Our target was a plasmid stabilization protein from Mesorhizobium, possibly a single domain of it: MSYRVFFSRSAEEDFLSIIDFIAADNPARAFSFVDDLQRRVVELLAAFPKSGRSYGSFRYTVFGNYVVAYDIDETSKAVYVLLVSEGHRLWREVLDGRT

Our starting binder was an 88-residue miniprotein: EDEDDDFEVLANGEEYAEKFIKDLKNDNDSEHVIFFAEAHFDLDDFSKEDILKLLGLVLGDKAKERFSSDPELLKKLKKALRKAKKRQ

Modelled complex:
Amino acid sequence: MSYRVFFSRSAEEDFLSIIDFIAADNPARAFSFVDDLQRRVVELLAAFPKSGRSYGSFRYTVFGNYVVAYDIDETSKAVYVLLVSEGHRLWREVLDGRT
Amino acid sequence: EDEDDDFEVLANGEEYAEKFIKDLKNDNDSEHVIFFAEAHFDLDDFSKEDILKLLGLVLGDKAKERFSSDPELLKKLKKALRKAKKRQ
């Protein structure tokens, strides 16, 4: 029994920003990298939603240099991805502003 | 300016994973090792099978194979996870 994973509009925009950043040097790798990252995020959070570290009422996990912050709705068995950011950025402040 | 982000790690997940593994092998508590371990220290409580599955998802399939085939590497990972847990 696994969780369903959803991405907020802001999180989808985060993925587009990552594509733009990588595409400056390698457009083909940009799409394949983000597509693979998004698929791995879905698979991880569907199987291990509680493997991320708590941050207030949210959780986060990391994929390489990227932080993925999310919320779990236990009633609906859903995970909502709220932010995807490089880990050295002030992602906690950005996340707080979105919520 | 000597941070790992100054390398082309962001665009190449395999290069990130290789640097992560190298740092673990050398017992180097680099920014990458600490960053991973602080986000995932509860992973130490998971079965070996689940740890390896998660590693494949977060670091890539080549990294998963490296951890699967090298017990010393997995042991060093668990050491880093325990150190991060104690810091909490």

Let's get our bearings on the site. A target helix presented Arg40, Glu43 and Leu44, followed by a loop with Phe48 and Ser51. Strands carried Arg53 and the run from Tyr60 to Phe63, which led into a loop at Gly64 and Asn65. The binder began with helix 4 against the Leu44 region, helix 3 across the strands, and helices 1 and 2 near Asn65.

Every structure and outcome here was computed, and none was measured. Each variant was made from, and compared with, the best design so far, which I'll call the parent sequence.

## Position 50, serine

The first edit, Asp50→Ser in binder helix 4, came out behind in the prediction. Aspartate had rested against the target's Phe48, and so did serine, while the backbone of binder Leu57 gained a hydrogen bond to target Arg40. The shorter side chain may have covered the ring less well, but the contacts alone did not explain the setback.

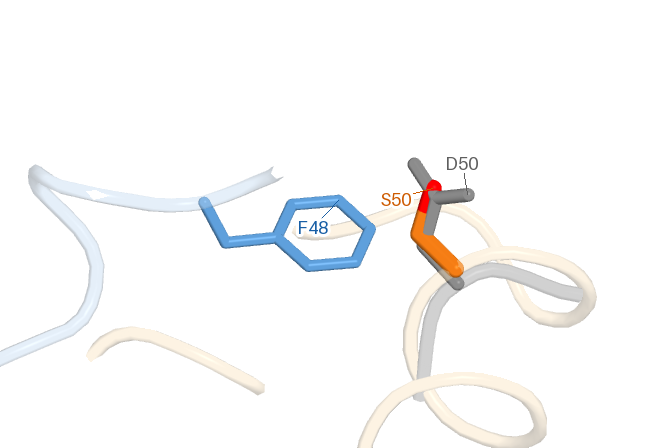
Asp50→Ser beside target Phe48, with the old side chain in gray, the new one in orange and the target in blue. The close-ups each come from a single predicted structure, whose polar contacts are dashed; the text counts only contacts that most of the models share.

## Position 46, isoleucine

With Phe46→Ile, in the binder loop before helix 4, the modelled interface deteriorated. Phenylalanine had lain against target Phe48 and Ser51, whereas isoleucine found no lasting partner. Elsewhere, helix 1 picked up contacts and helix 3 shed some. Both side chains are hydrophobic, so the ring's reach and flat face probably made the difference.

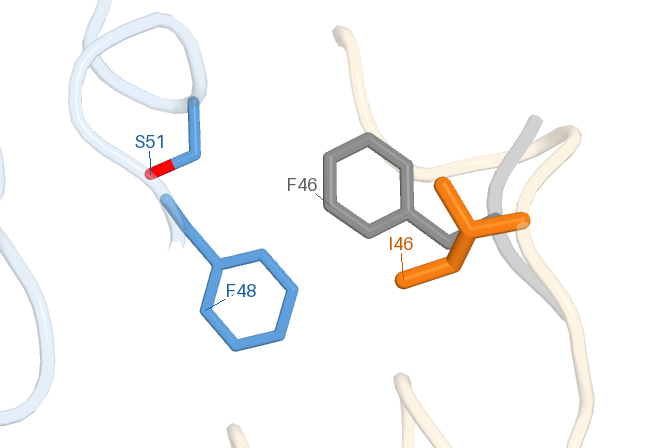
Phe46→Ile, shown with target Phe48 and Ser51.

## Position 57, glutamine

Leu57→Gln, in binder helix 4, came out far behind in the prediction. Leucine had nestled against target Glu43 and Leu44. With glutamine, the binder could not be placed reliably, so there were no new contacts to inspect. A plausible reading is that a polar amide was a poor substitute for a hydrocarbon surface beside the target's leucine.

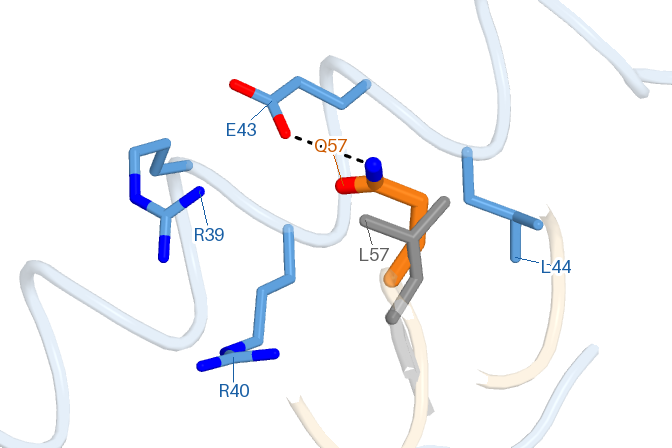
Leu57→Gln near target Arg39, Arg40, Glu43 and Leu44.

## Position 16, methionine

Over in binder helix 2, the edit was Tyr16→Met, and the modelled interface deteriorated. Tyrosine had covered target Gly64 and Asn65 and hydrogen-bonded to the glycine's backbone. Methionine kept Gly64 and reached target Phe33, but gave up Asn65 and the hydrogen bond. Binder helix 3 also lost some packing. A flexible chain apparently suited this target loop less well than tyrosine's ring did.

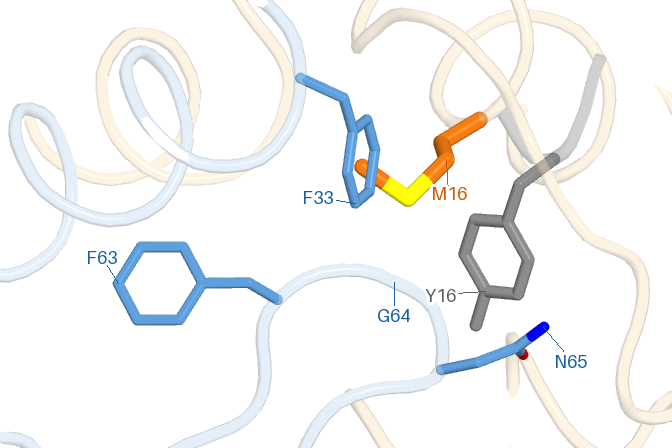
Tyr16→Met among target Phe33, Phe63, Gly64 and Asn65.

## Position 58, glutamine

Back in binder helix 4, the edit was Val58→Gln, and the modelled interface improved. Valine had touched only target Phe63. Glutamine kept that contact, reached target Leu44, and hydrogen-bonded to target Thr61 and the backbone of Val62. Its own backbone paired with that of target Gly64.

The surroundings adjusted too. Binder His40 let go of target Thr61 and Val62, and binder Gly56 lost its bond to target Arg40, while binder Ala11, Phe36 and Leu43 found new contacts. Why might a polar residue work here? Taking an amide out of water is costly unless it finds hydrogen-bond partners, and glutamine seems to have been long enough to find them on the strand. This variant became the parent sequence.

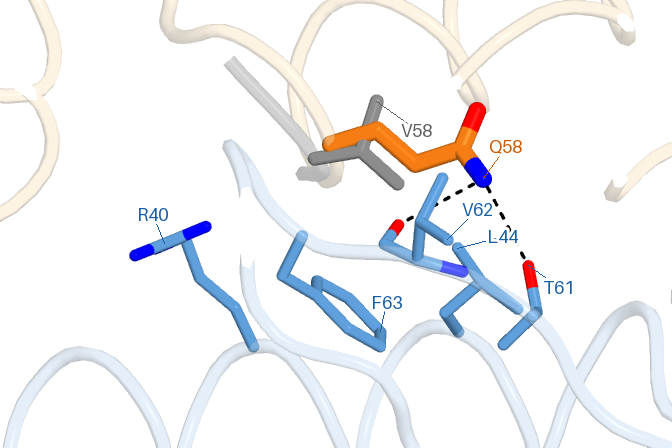
Val58→Gln with target Arg40, Leu44, Thr61, Val62 and Phe63.

## Position 54, glutamine

A helical turn away, Leu54→Gln came out behind the new parent sequence in the prediction. Leucine had been touching target Leu44, Phe48 and Ser51. Glutamine lost Ser51 and made no hydrogen bond to the target. Compare that with binder position 58: here the same amide presumably paid the price of a greasy environment and got little back.

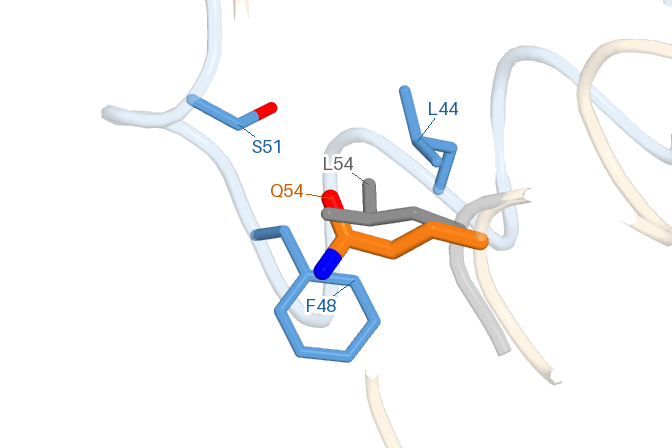
Leu54→Gln alongside target Leu44, Phe48 and Ser51.

## Position 57, arginine

After Leu57→Arg in binder helix 4, the modelled interface deteriorated sharply. Leucine had leaned on target Arg40, Glu43 and Leu44, with its backbone hydrogen-bonded to Arg40. You might have expected arginine to pair with the glutamate, but no trustworthy arrangement of the complex emerged. A positive charge may have been unwelcome so close to the target's own arginine and its nonpolar Leu44.

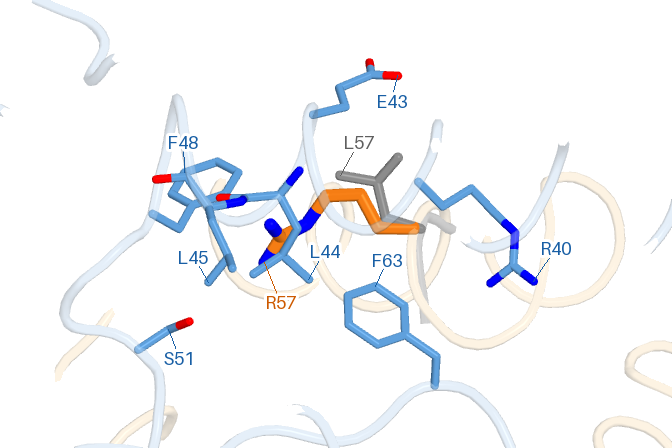
Leu57→Arg laid onto the earlier design's pose, with target residues including Arg40, Glu43, Leu44 and Phe48.

## Position 13, phenylalanine

Gly13→Phe, in binder helix 2, came out ahead in the prediction. Glycine, having no side chain, had made no consistent contact with the target. The new ring settled among target Phe33, Leu37, Arg40, Phe63 and Gly64, and the backbone of binder Gly56 regained its hydrogen bond to target Arg40.

The likely explanation is that phenylalanine covered a largely hydrophobic patch that glycine had left open. Replacing a flexible glycine may also have steadied the helix. The parent sequence now carried both Phe13 and Gln58.

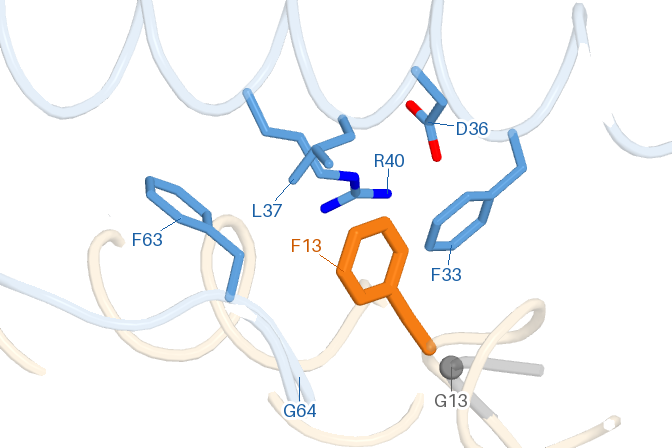
Gly13→Phe amid target Phe33, Asp36, Leu37, Arg40, Phe63 and Gly64.

## Position 57, methionine

Next came Leu57→Met in binder helix 4, with which the modelled interface deteriorated. Methionine preserved the backbone bond to target Arg40 and the packing against Glu43 and Leu44, and even extended to target Phe48. The contacts therefore did not account for the result, although holding a more flexible chain in place may have carried a cost.

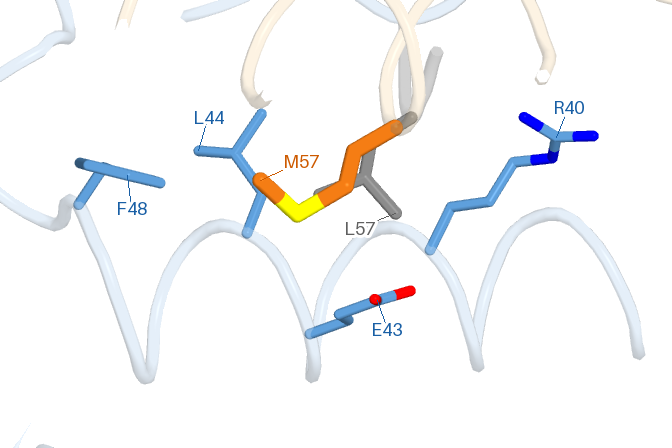
Leu57→Met next to target Arg40, Glu43, Leu44 and Phe48.

## Position 39, glycine

In binder helix 3, Ala39→Gly fell behind in the prediction. Alanine had fitted against target Tyr60 and Val62, with a main-chain hydrogen bond to the backbone of target Arg53. Glycine only grazed that surface, and the bond was gone. Even a methyl group can matter, here probably by filling a small space and keeping the helix in shape.

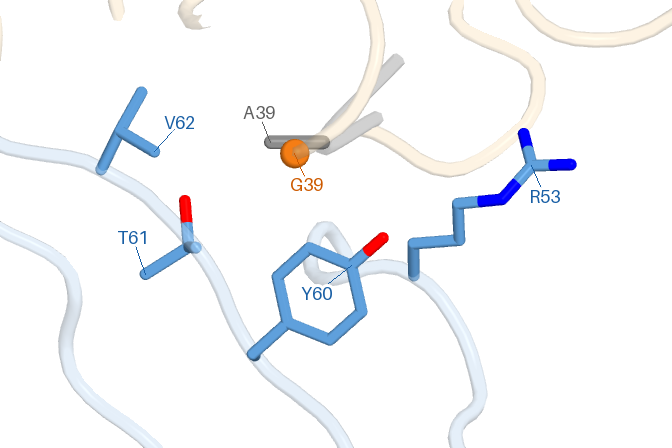
Ala39→Gly facing target Arg53, Tyr60, Thr61 and Val62.

## Position 16, glutamine

With Tyr16→Gln in binder helix 2, the modelled interface deteriorated badly. In this parent sequence, tyrosine simply lay over target Gly64 and Asn65. Glutamine touched both and added a hydrogen bond to the Asn65 backbone, so the contacts gave no clear reason for so large a drop. Taken with the methionine variant, the result suggested that the broad aromatic ring was what counted.

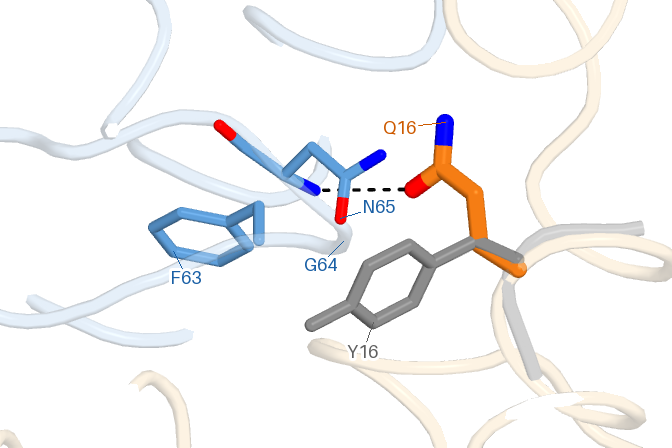
Tyr16→Gln by target Phe63, Gly64 and Asn65.

## Position 39, aspartate

Ala39→Asp, in binder helix 3, finished far behind in the prediction. Alanine's contacts with target Arg53, Tyr60 and Val62 disappeared, and aspartate merely brushed target Arg59. The binder shifted on the target, so that its Phe13 lost target Leu37 and its Phe35 lost target Asn65 and Val67. Most likely, this snug, nonpolar spot could not accommodate a larger, charged group.

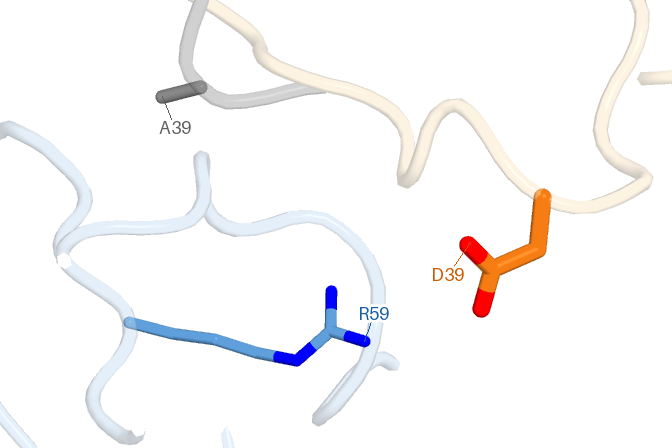
Ala39→Asp and target Arg59, with the old binder laid onto the new pose.

## Position 60, methionine

Gly60→Met, in the binder loop after helix 4, made the modelled interface deteriorate severely. Glycine had only skimmed target Arg40, yet methionine left the binder without a dependable placement. Glycine can adopt backbone angles that other residues resist, and it takes up very little room. Either property could have mattered here.

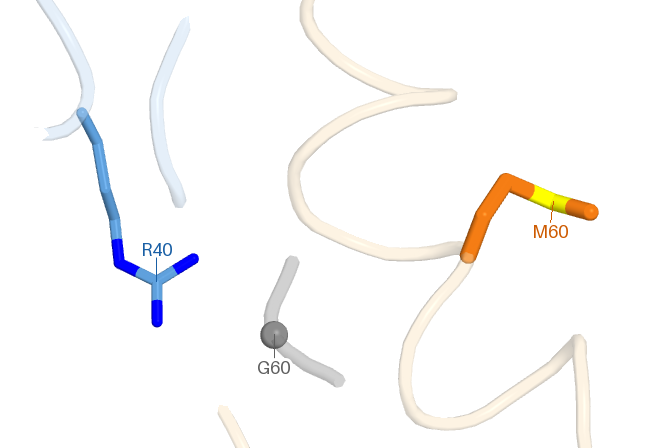
Gly60→Met superimposed on the earlier design's pose, near target Arg40.

## Position 57, tyrosine

Leu57→Tyr, in binder helix 4, came out about level in the prediction, and the parent sequence kept its leucine. Tyrosine reproduced the backbone bond to target Arg40 and the contacts with Glu43 and Leu44. Farther off, binder Phe7 met target Phe21. Across the edits at this position, the pattern pointed to a need for a firm nonpolar surface, which leucine or an aromatic ring seemed to supply better than a flexible or strongly polar chain.

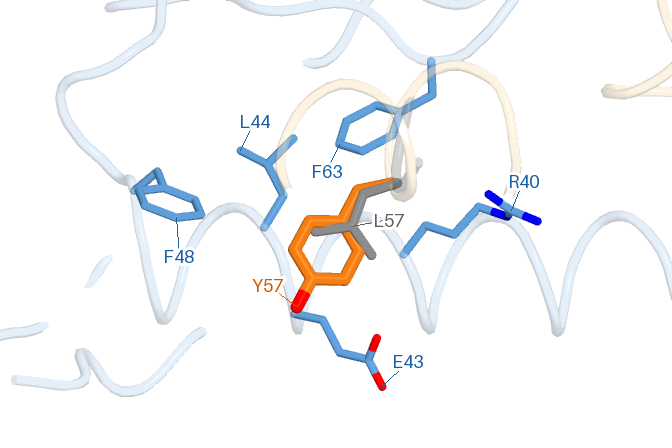
Leu57→Tyr with target Arg40, Glu43, Leu44, Phe48 and Phe63.

## Position 38, phenylalanine

Then came Glu38→Phe in binder helix 3, and the modelled interface deteriorated greatly. Glutamate's backbone had hydrogen-bonded to target Arg53, whereas phenylalanine only rested against that residue. The neighbouring binder Ala39 also lost its backbone bond to Arg53, and binder Phe13 parted from target Leu37. The bulky ring may have disturbed the close approach that those hydrogen bonds required.

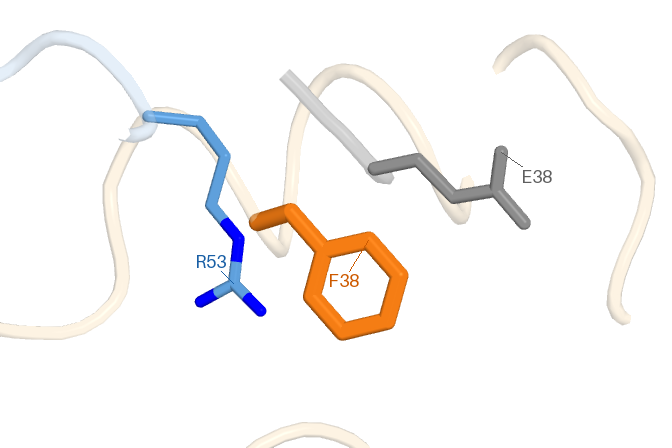
Glu38→Phe beside target Arg53.

## Position 50, asparagine

Asp50→Asn, in binder helix 4, left the modelled interface essentially unchanged and was not carried forward. Asparagine sat against target Phe48 as aspartate had, and binder Phe7 gained a contact with target Phe21. Recall that serine had fallen behind here, though in an earlier parent sequence. Together, these variants suggested that size and shape mattered more than negative charge.

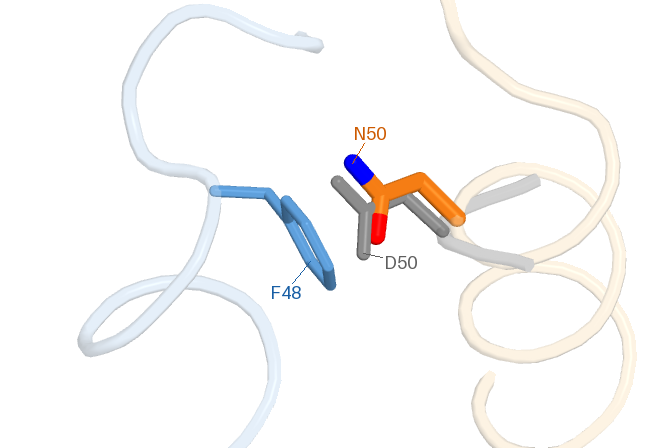
Asp50→Asn, shown with target Phe48.

## Position 35, isoleucine

Phe35→Ile, in binder helix 3, came out behind in the prediction. The ring had spanned target Val62, Asn65, Val67 and Gly87, and isoleucine retained only Gly87. Binder Leu10 and Tyr16 gained interactions elsewhere, while binder Ala11 lost its hold on target Ile22. As at binder position 46, a shorter, branched side chain seemed unable to cover the same ground as phenylalanine.

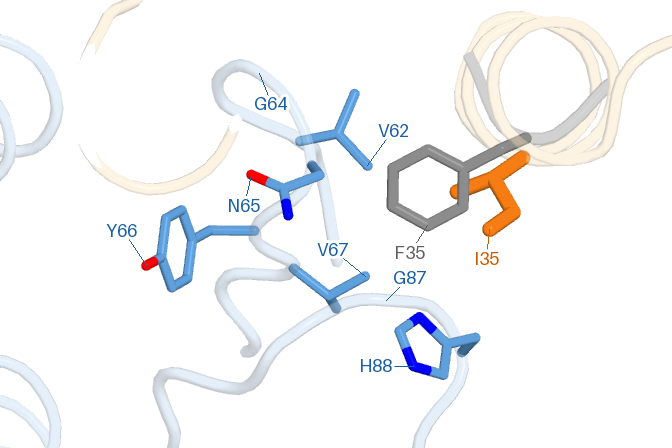
Phe35→Ile among target residues including Val62, Asn65, Val67 and Gly87.

## The final design and its site

The best design overall was Gly13→Phe + Val58→Gln, which came out far ahead of the starting binder in the prediction.

Here is its sequence: EDEDDDFEVLANFEEYAEKFIKDLKNDNDSEHVIFFAEAHFDLDDFSKEDILKLLGLQLGDKAKERFSSDPELLKKLKKALRKAKKRQ

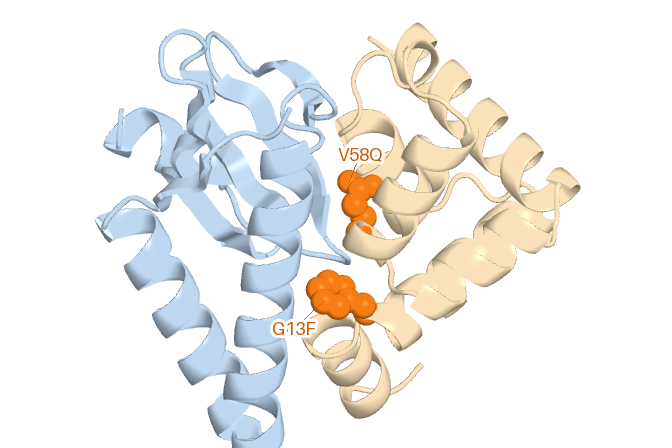
The whole final complex, with the target in pale blue, the binder in pale orange and the side chains from Gly13→Phe + Val58→Gln as orange spheres.

So what did this target want from a binder? The predictions favored aromatic rings spread across the site: binder Phe13 on the target's Phe33, Leu37 and Phe63 patch, binder Tyr16 over target Gly64 and Asn65, binder Phe35 across target Val62 and Val67, and binder Phe46 beside target Phe48. Along binder helix 4, they favored aspartate or asparagine at 50, leucine at 54, leucine or tyrosine at 57, and glutamine at 58, where it could hydrogen-bond to the target's Thr61 and Val62. Near target Arg53, they favored keeping binder Glu38 and the small Ala39, with their backbone hydrogen bonds intact.

As for what to avoid in the binder, the predictions argued against trading those rings for nonaromatic chains, putting serine at 50 or glutamine at 54, and placing glutamine, arginine or methionine at 57. They also went against removing the methyl group or adding a negative charge at 39, and against a bulky hydrophobic replacement for Glu38 or Gly60.